# Designing a minibinder against a Micrarchaeota DUF424 domain-containing protein

Target sequence: MFCRVHERFEADGSVTRVAAVCDAKLLGKKFESGGRVLDLKVHRSFYEGKRASAKEVLELLGGCKSANLVGEKAVACGKKAFGRAPSYKIKGVPVLLVFKA

Starting 80-residue binder: SLLEKQLEYFMELQMPDEKFKKVLKELKSVIREKRIDEIYVELEEDENTYIFIDKNGNKIIVRVDEDGNPEVEYEEAENQ

This is the structural model for those sequences.
Amino acid sequence: MFCRVHERFEADGSVTRVAAVCDAKLLGKKFESGGRVLDLKVHRSFYEGKRASAKEVLELLGGCKSANLVGEKAVACGKKAFGRAPSYKIKGVPVLLVFKA
Amino acid sequence: SLLEKQLEYFMELQMPDEKFKKVLKELKSVIREKRIDEIYVELEEDENTYIFIDKNGNKIIVRVDEDGNPEVEYEEAENQ
């Protein structure tokens, strides 16, 4: 898997972390189904930071409130980290989006 | 709110669809009204229907009609 953390500095001095994780085999591909698009070619840089194992991804998710997870391995990690987390599929590719305050 | 800022950031980078921008506007309104602090996304086969689920299982359903106008429905979870 590839992962990247996106950080946003808030006015109260806190930092919001968003984890972006994608299965390595999906990067550079585009998936379309039912008028919906998952474009991992245009958005490659959102996910492609460093290579990470499932263990490393689980540790990363523990430090992030929000996540954008793409692929079977990435979404499996998300379901472990966030518990009861609904996901969806585009062209058979699972996606899990979590937004927490 | 922090949740709204995260949604705005995500939308600008990941889903620049004009339809989803309208959906996001309605979602933010419900988030403020219901004081929601955690959201997951579920999509239906119908490309004009977006489902957002809070930590309690409550659903925010946003449907975009043929004219591009969003309609929002809030469904409380029946069993707790």
């Amino acid at each position: 898997m590839f992962c990247r953390v996106h950080e946003r500095f808030e006015a109260d001095g806190s930092v919001t972390r968003v984890a972006a994780v994608c299965d390595a085999k999906l990067l550079g591909k585009k998936f379309e189904s039912g008028g919906r698009v998952l474009d991992l070619k245009v958005h490659r840089s959102f996910y492609e930071g460093k290579r990470a194992s499932a263990k490393e991804v689980l540790e990363l998710l523990g430090g992030c409130k929000s996540a954008n997870l793409v692929g079977e391995k990435a979404v499996a990690c998300g379901k472990k980290a966030f518990g009861r987390a609904p996901s969806y599929k585009i062209k058979g590719v699972p996606v899990l989006l979590v937004f927490k305050a | 709110s922090l949740l709204e800022k995260q949604l705005e950031y995500f939308m600008e980078l990941q889903m620049p669809d004009e339809k989803f921008k309208k959906v996001l506007k309605e979602l933010k309104s419900v988030i403020r009204e219901k004081r929601i602090d955690e959201i997951y996304v579920e999509l239906e086969e119908d490309e004009n229907t977006y489902i957002f689920i809070d930590k309690n299982g409550n659903k925010i359903i946003v449907r975009v009609d043929e004219d591009g106008n969003p309609e929002v429905e809030y469904e409380e979870a029946e069993n707790q």

The binder's first helix lies across the target's sheet and reaches target F46 and Y47. Its first strand pairs with the target's backbone at F99, and the following loop meets target R36 and Y88.

All structures and binding outcomes here are computed rather than measured. Each round makes swaps in the parent, the best design so far, and they carry forward only where stated.

## Round 1

Problem: Does Q14Y bring stronger binding than the parent's?

Solution: No; predicted binding is about the same. In the helix, tyrosine keeps glutamine's hydrogen bond to target Y47 but trades packing against target F46 for H43 and Y47, apparently an even exchange.

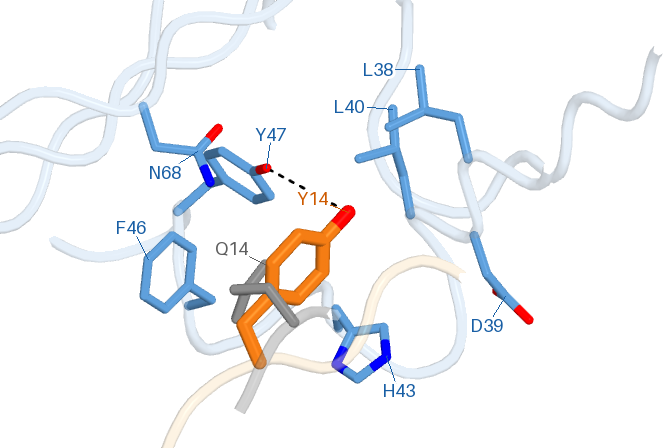
Q14Y near target H43, F46 and Y47, with the old side chain gray, the new orange and target residues blue. Each close-up shows one of several predicted models, with close polar atoms joined by dashes; only those that persist from model to model count as bonds in the text.

## Round 2

Problem: Is the I39N/L43Q variant likely to gain or lose affinity?

Solution: Likely to lose a great deal. Binder I39 pairs with target F99's backbone, and L43 rests against target R36 and Y88. With both made polar, the binder cannot be placed reliably.

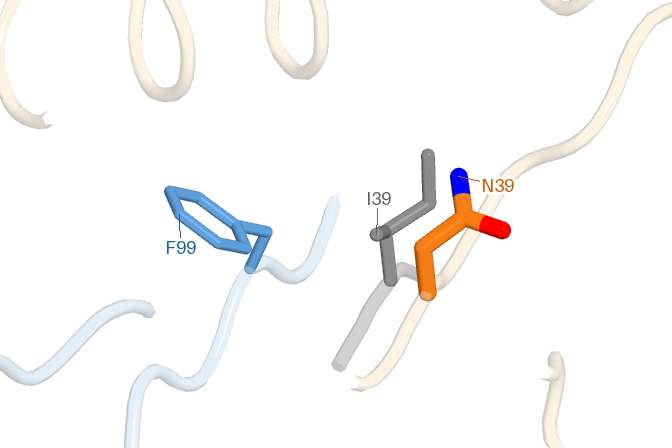
I39N near target F99.

## Round 3

Problem: Is L43E favourable for binding?

Solution: It is predicted to be neutral. Glutamate still touches target Y88 but leaves R36, which gains a possibly compensating salt bridge to binder E44.

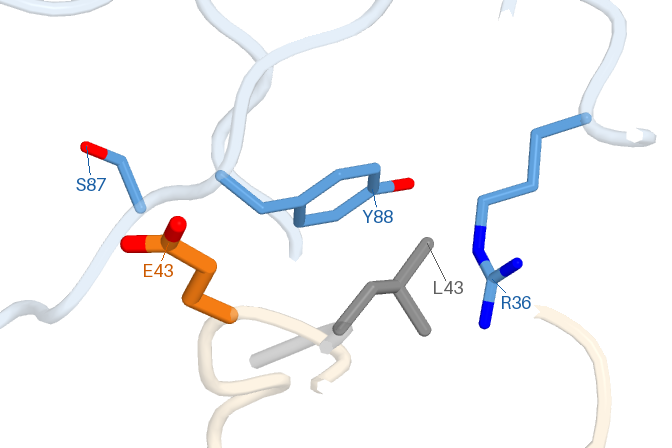
L43E near target R36 and Y88.

## Round 4

Problem: How do L7F and V41T affect the thermodynamic favourability of binding?

Solution: Predicted favourability goes down. Binder L7 and V41 both cover target F99, from helix and strand respectively. Added bulk or polarity may disturb this hydrophobic cluster, but the new pose is uncertain.

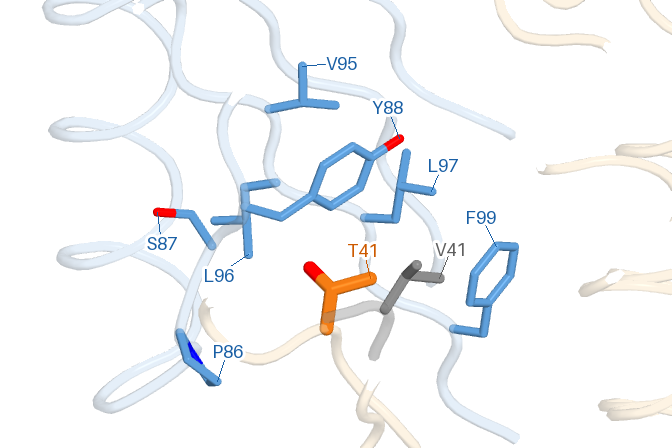
V41T near target Y88, L97 and F99.

## Round 5

Problem: Do L43D and E47Y make the association less stable?

Solution: Yes, modelled stability falls. In the parent's loop, L43 contacts target R36 and Y88, while E47 only grazes target G34 to R36. No dependable pose emerges to explain the loss.

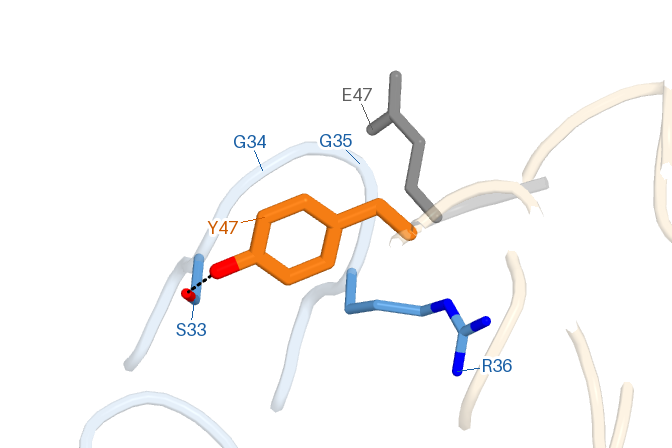
E47Y near target G34, G35 and R36.

## Round 6

Problem: Do E42Q and E44P strengthen binding?

Solution: Yes, stronger binding is predicted, and both carry forward. Strand position 42, previously without a lasting contact, now packs against target P86 and hydrogen-bonds to its backbone. Proline keeps the backbone bond to target R36 and may stiffen the loop. Either swap could be responsible.

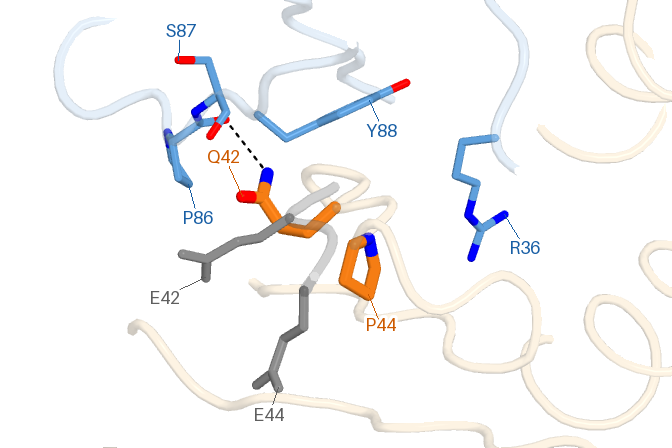
E42Q and E44P near target R36 and P86.

## Round 7

Problem: Assess whether F10Q with V72A gains or loses affinity.

Solution: Likely neither; predicted affinity holds. In the helix, glutamine gives up target L97, keeps F99 and hydrogen-bonds to S66 and N68, perhaps offsetting the lost ring. Binder position 72 stays off the interface.

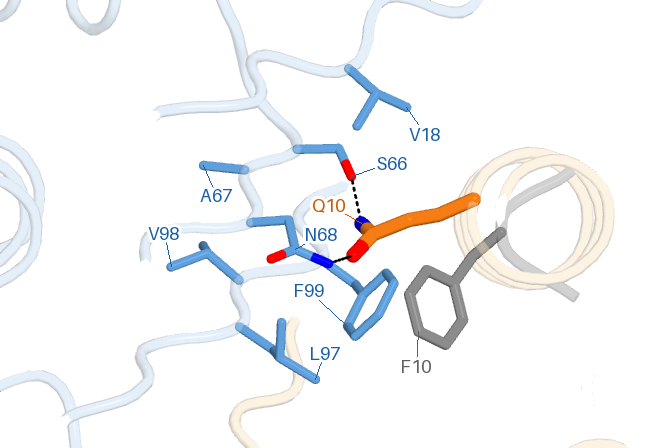
F10Q near target S66, N68 and F99.

## Round 8

Problem: Is L43D alone a favourable change?

Solution: No, it is predicted to be very unfavourable. Aspartate keeps target Y88 and forms a salt bridge with R36, but binder E45 and D46 lose hydrogen bonds to the target. Since glutamate is tolerated in the earlier parent, short reach may matter more than charge.

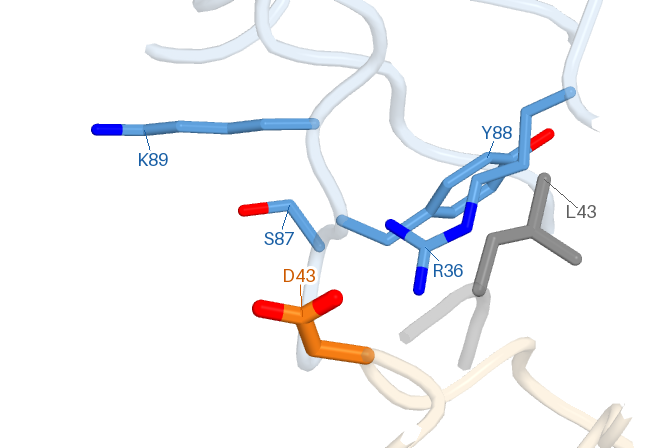
L43D near target R36 and Y88, with the old binder overlaid on the new pose.

## Round 9

Problem: How does binding favourability respond to P44E and D46N?

Solution: It goes down in the model. Both loop positions keep their backbone bonds to target R36, but binder E45 loses its bond to target S33. Removing proline may loosen the loop, though D46N could contribute.

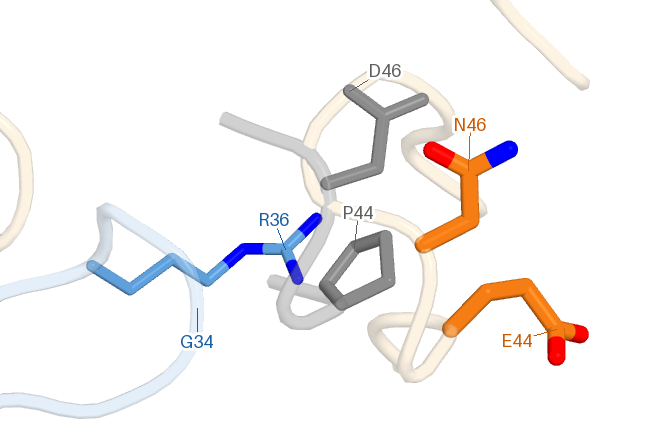
P44E and D46N near target G34 and R36.

## Round 10

Problem: Do E45G and D46L destabilise the association?

Solution: Yes, it is predicted to be less stable. The loop loses E45's hydrogen bond to target S33 and D46's backbone bond to target R36. Flexible glycine and nonpolar leucine scarcely reach the target.

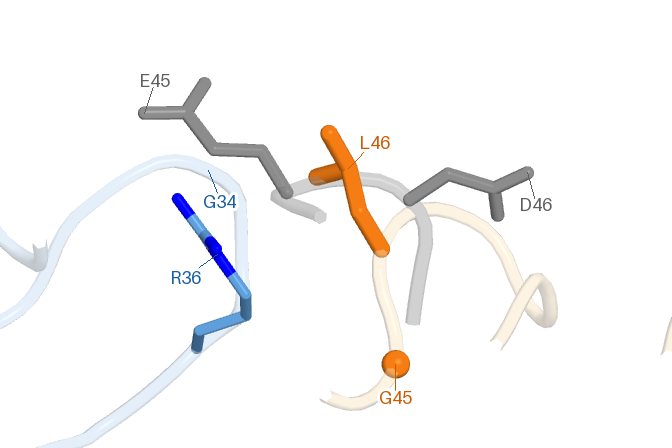
E45G and D46L near target G34 and R36, with the old binder overlaid.

## Round 11

Problem: Does Q14Y strengthen binding in the current parent?

Solution: Yes, much stronger binding is predicted, and the swap is kept. Glutamine's bond to target N68 gives way to one with Y47, and the ring packs against target H43, F46 and Y47. Unlike in round 1, the F46 contact survives, which may explain why the same swap now helps.

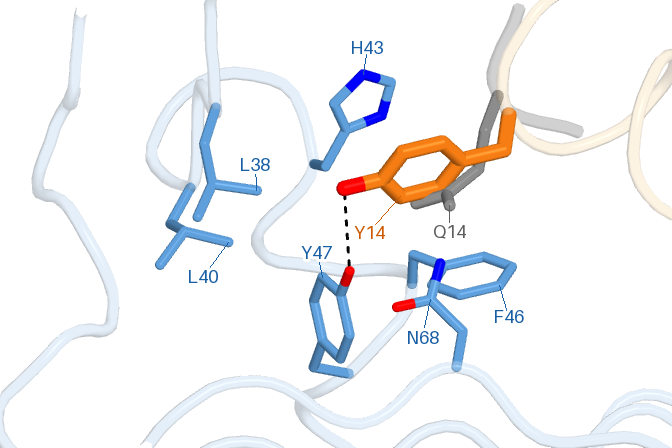
Q14Y near target H43, F46 and Y47.

## Round 12

Problem: Is Y9L with V41P likely to gain or lose affinity?

Solution: Likely to lose heavily. Binder Y9 lies over target H6, E7, R8 and T16; in a shifted pose, leucine meets target F46 instead. Proline, lacking an amide hydrogen, loses V41's backbone bond to target L97.

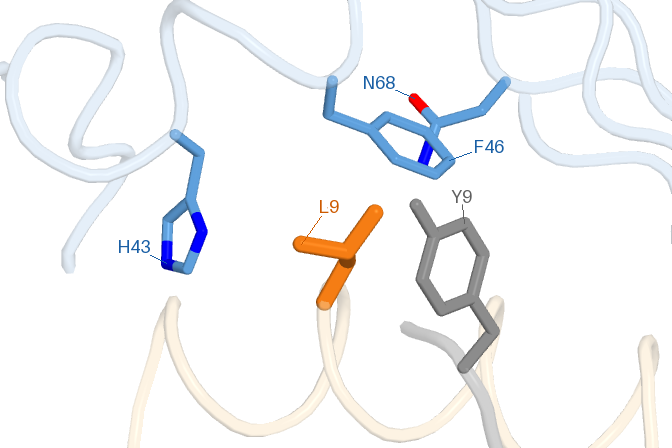
Y9L near target H43 and F46, with the old binder overlaid.

## Round 13

Problem: Are K5R and L43A favourable together?

Solution: No, the prediction is strongly unfavourable. In the helix, arginine keeps lysine's contacts with target E10 and D12 and adds a bond to S14. Alanine loses target R36, which suggests, without isolating it, another cost of shortening position 43.

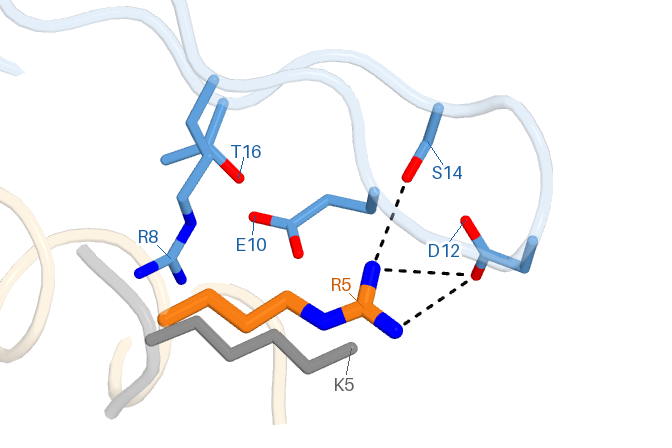
K5R near target E10, D12 and S14.

## Round 14

Problem: How do Y14W and I53V affect binding favourability?

Solution: Computed favourability drops sharply. Tryptophan reaches target L38 but loses F46 and the hydrogen bond to Y47. Valine, in the second strand, still touches target P86, so the bulkier ring seems the likelier cause.

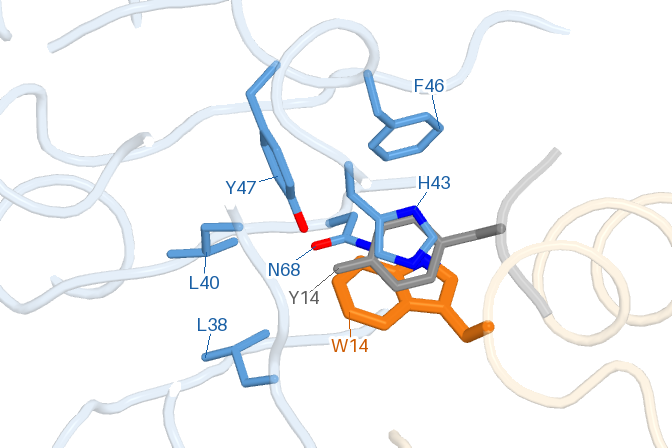
Y14W near target L38, F46 and Y47.

## Round 15

Problem: Do L43P and Y50F make the association less stable?

Solution: Yes, far less stable in the model. Proline retains target R36 and Y88, but second-strand position 50 loses R36, and binder Q42 leaves target P86. A constrained backbone or the missing hydroxyl could be responsible.

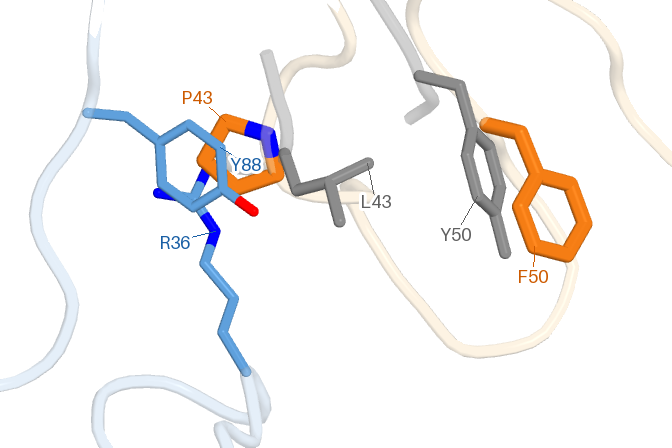
L43P and Y50F near target R36 and Y88.

## Round 16

Problem: Do K5T and E47W bring stronger binding?

Solution: No, predicted binding weakens greatly. Neutral threonine loses lysine's salt bridge to target D12, and binder Y9 loses target H6 and E7. Tryptophan spreads from target G35 onto G34 and R36, apparently without compensating.

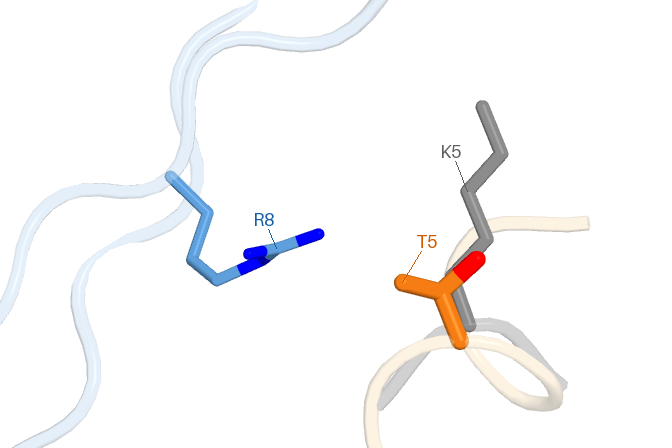
K5T near target R8, with the old binder overlaid.

## Round 17

Problem: Assess whether Q6S with Y14R gains or loses affinity.

Solution: A gain is predicted, and both swaps carry forward. In the helix, serine gives up hydrogen bonds to target S66 and K100 and touches F99. Arginine keeps target F46 and the Y47 bond while adding one to H43. Its long, polar-tipped chain may suit this patch, but neither swap is tested alone.

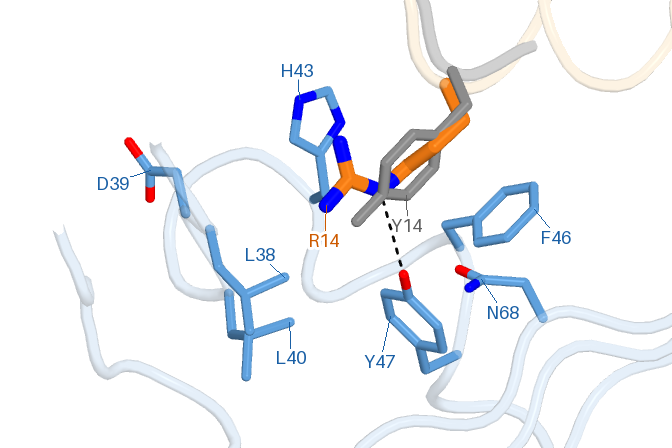
Y14R near target H43, F46 and Y47.

## Round 18

Problem: Are Y9L and V41P favourable in this parent?

Solution: No, they are again predicted to be very unfavourable. Leucine now stays by target H6, R8 and T16 but lacks tyrosine's bond to the E7 backbone. Proline again breaks the pairing with target L97.

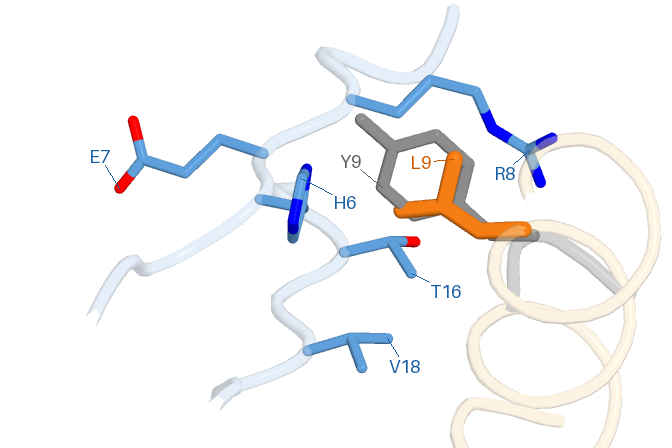
Y9L near target H6, E7 and R8.

## Round 19

Problem: How do K5R and V41P affect binding favourability?

Solution: It falls steeply in the model. Position 5's salt bridge moves from target D12 to E10. Proline keeps valine's packing but loses the backbone bond to target L97, a plausible common cause across the V41P variants.

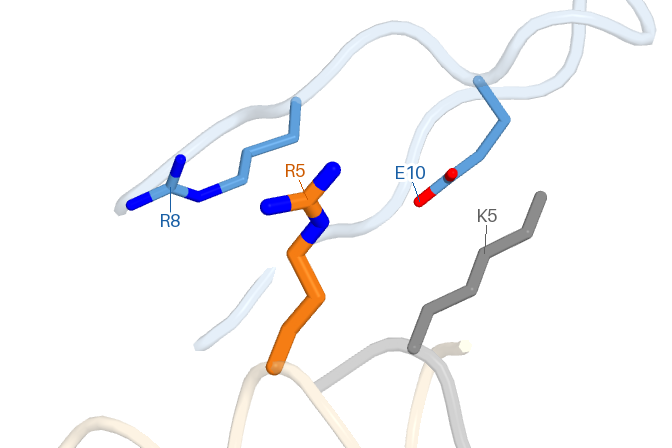
K5R near target R8 and E10, with the old binder overlaid.

## What this target wants from a binder

The best design, from round 17, carries Q6S, Q14R, E42Q and E44P relative to the start and is predicted to bind far better.

Final sequence: SLLEKSLEYFMELRMPDEKFKKVLKELKSVIREKRIDEIYVQLPEDENTYIFIDKNGNKIIVRVDEDGNPEVEYEEAENQ

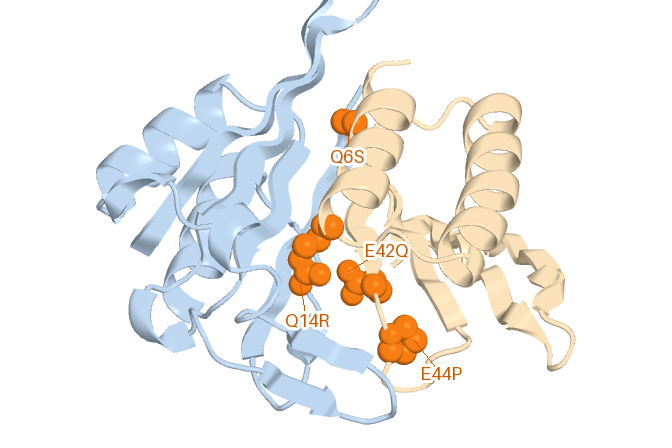
The final complex, with the target pale blue, the binder pale orange and side chains changed from the start as orange spheres.

On the binder's helix, the predictions favour a position 14 that both packs against target F46 and hydrogen-bonds to Y47: tyrosine, or arginine alongside binder S6. They also favour keeping binder K5 near the target's acidic E10 and D12, and binder Y9 bonded to target E7. Binder L3, L7 and F10 cover target F99, although position 10 tolerates glutamine.

Along the binder's strand, they favour hydrophobic I39 and V41 with intact backbone pairing, and Q42 against target P86 together with binder P44. Position 43 appears to need the reach of leucine or glutamate beside target Y88, in a loop that keeps its bonds to target S33 and R36.

The predictions argue against aspartate at binder position 43. On evidence from paired swaps only, they also discourage proline at 41 or 43, alanine at 43, tryptophan at 14 and loss of the positive charge at 5.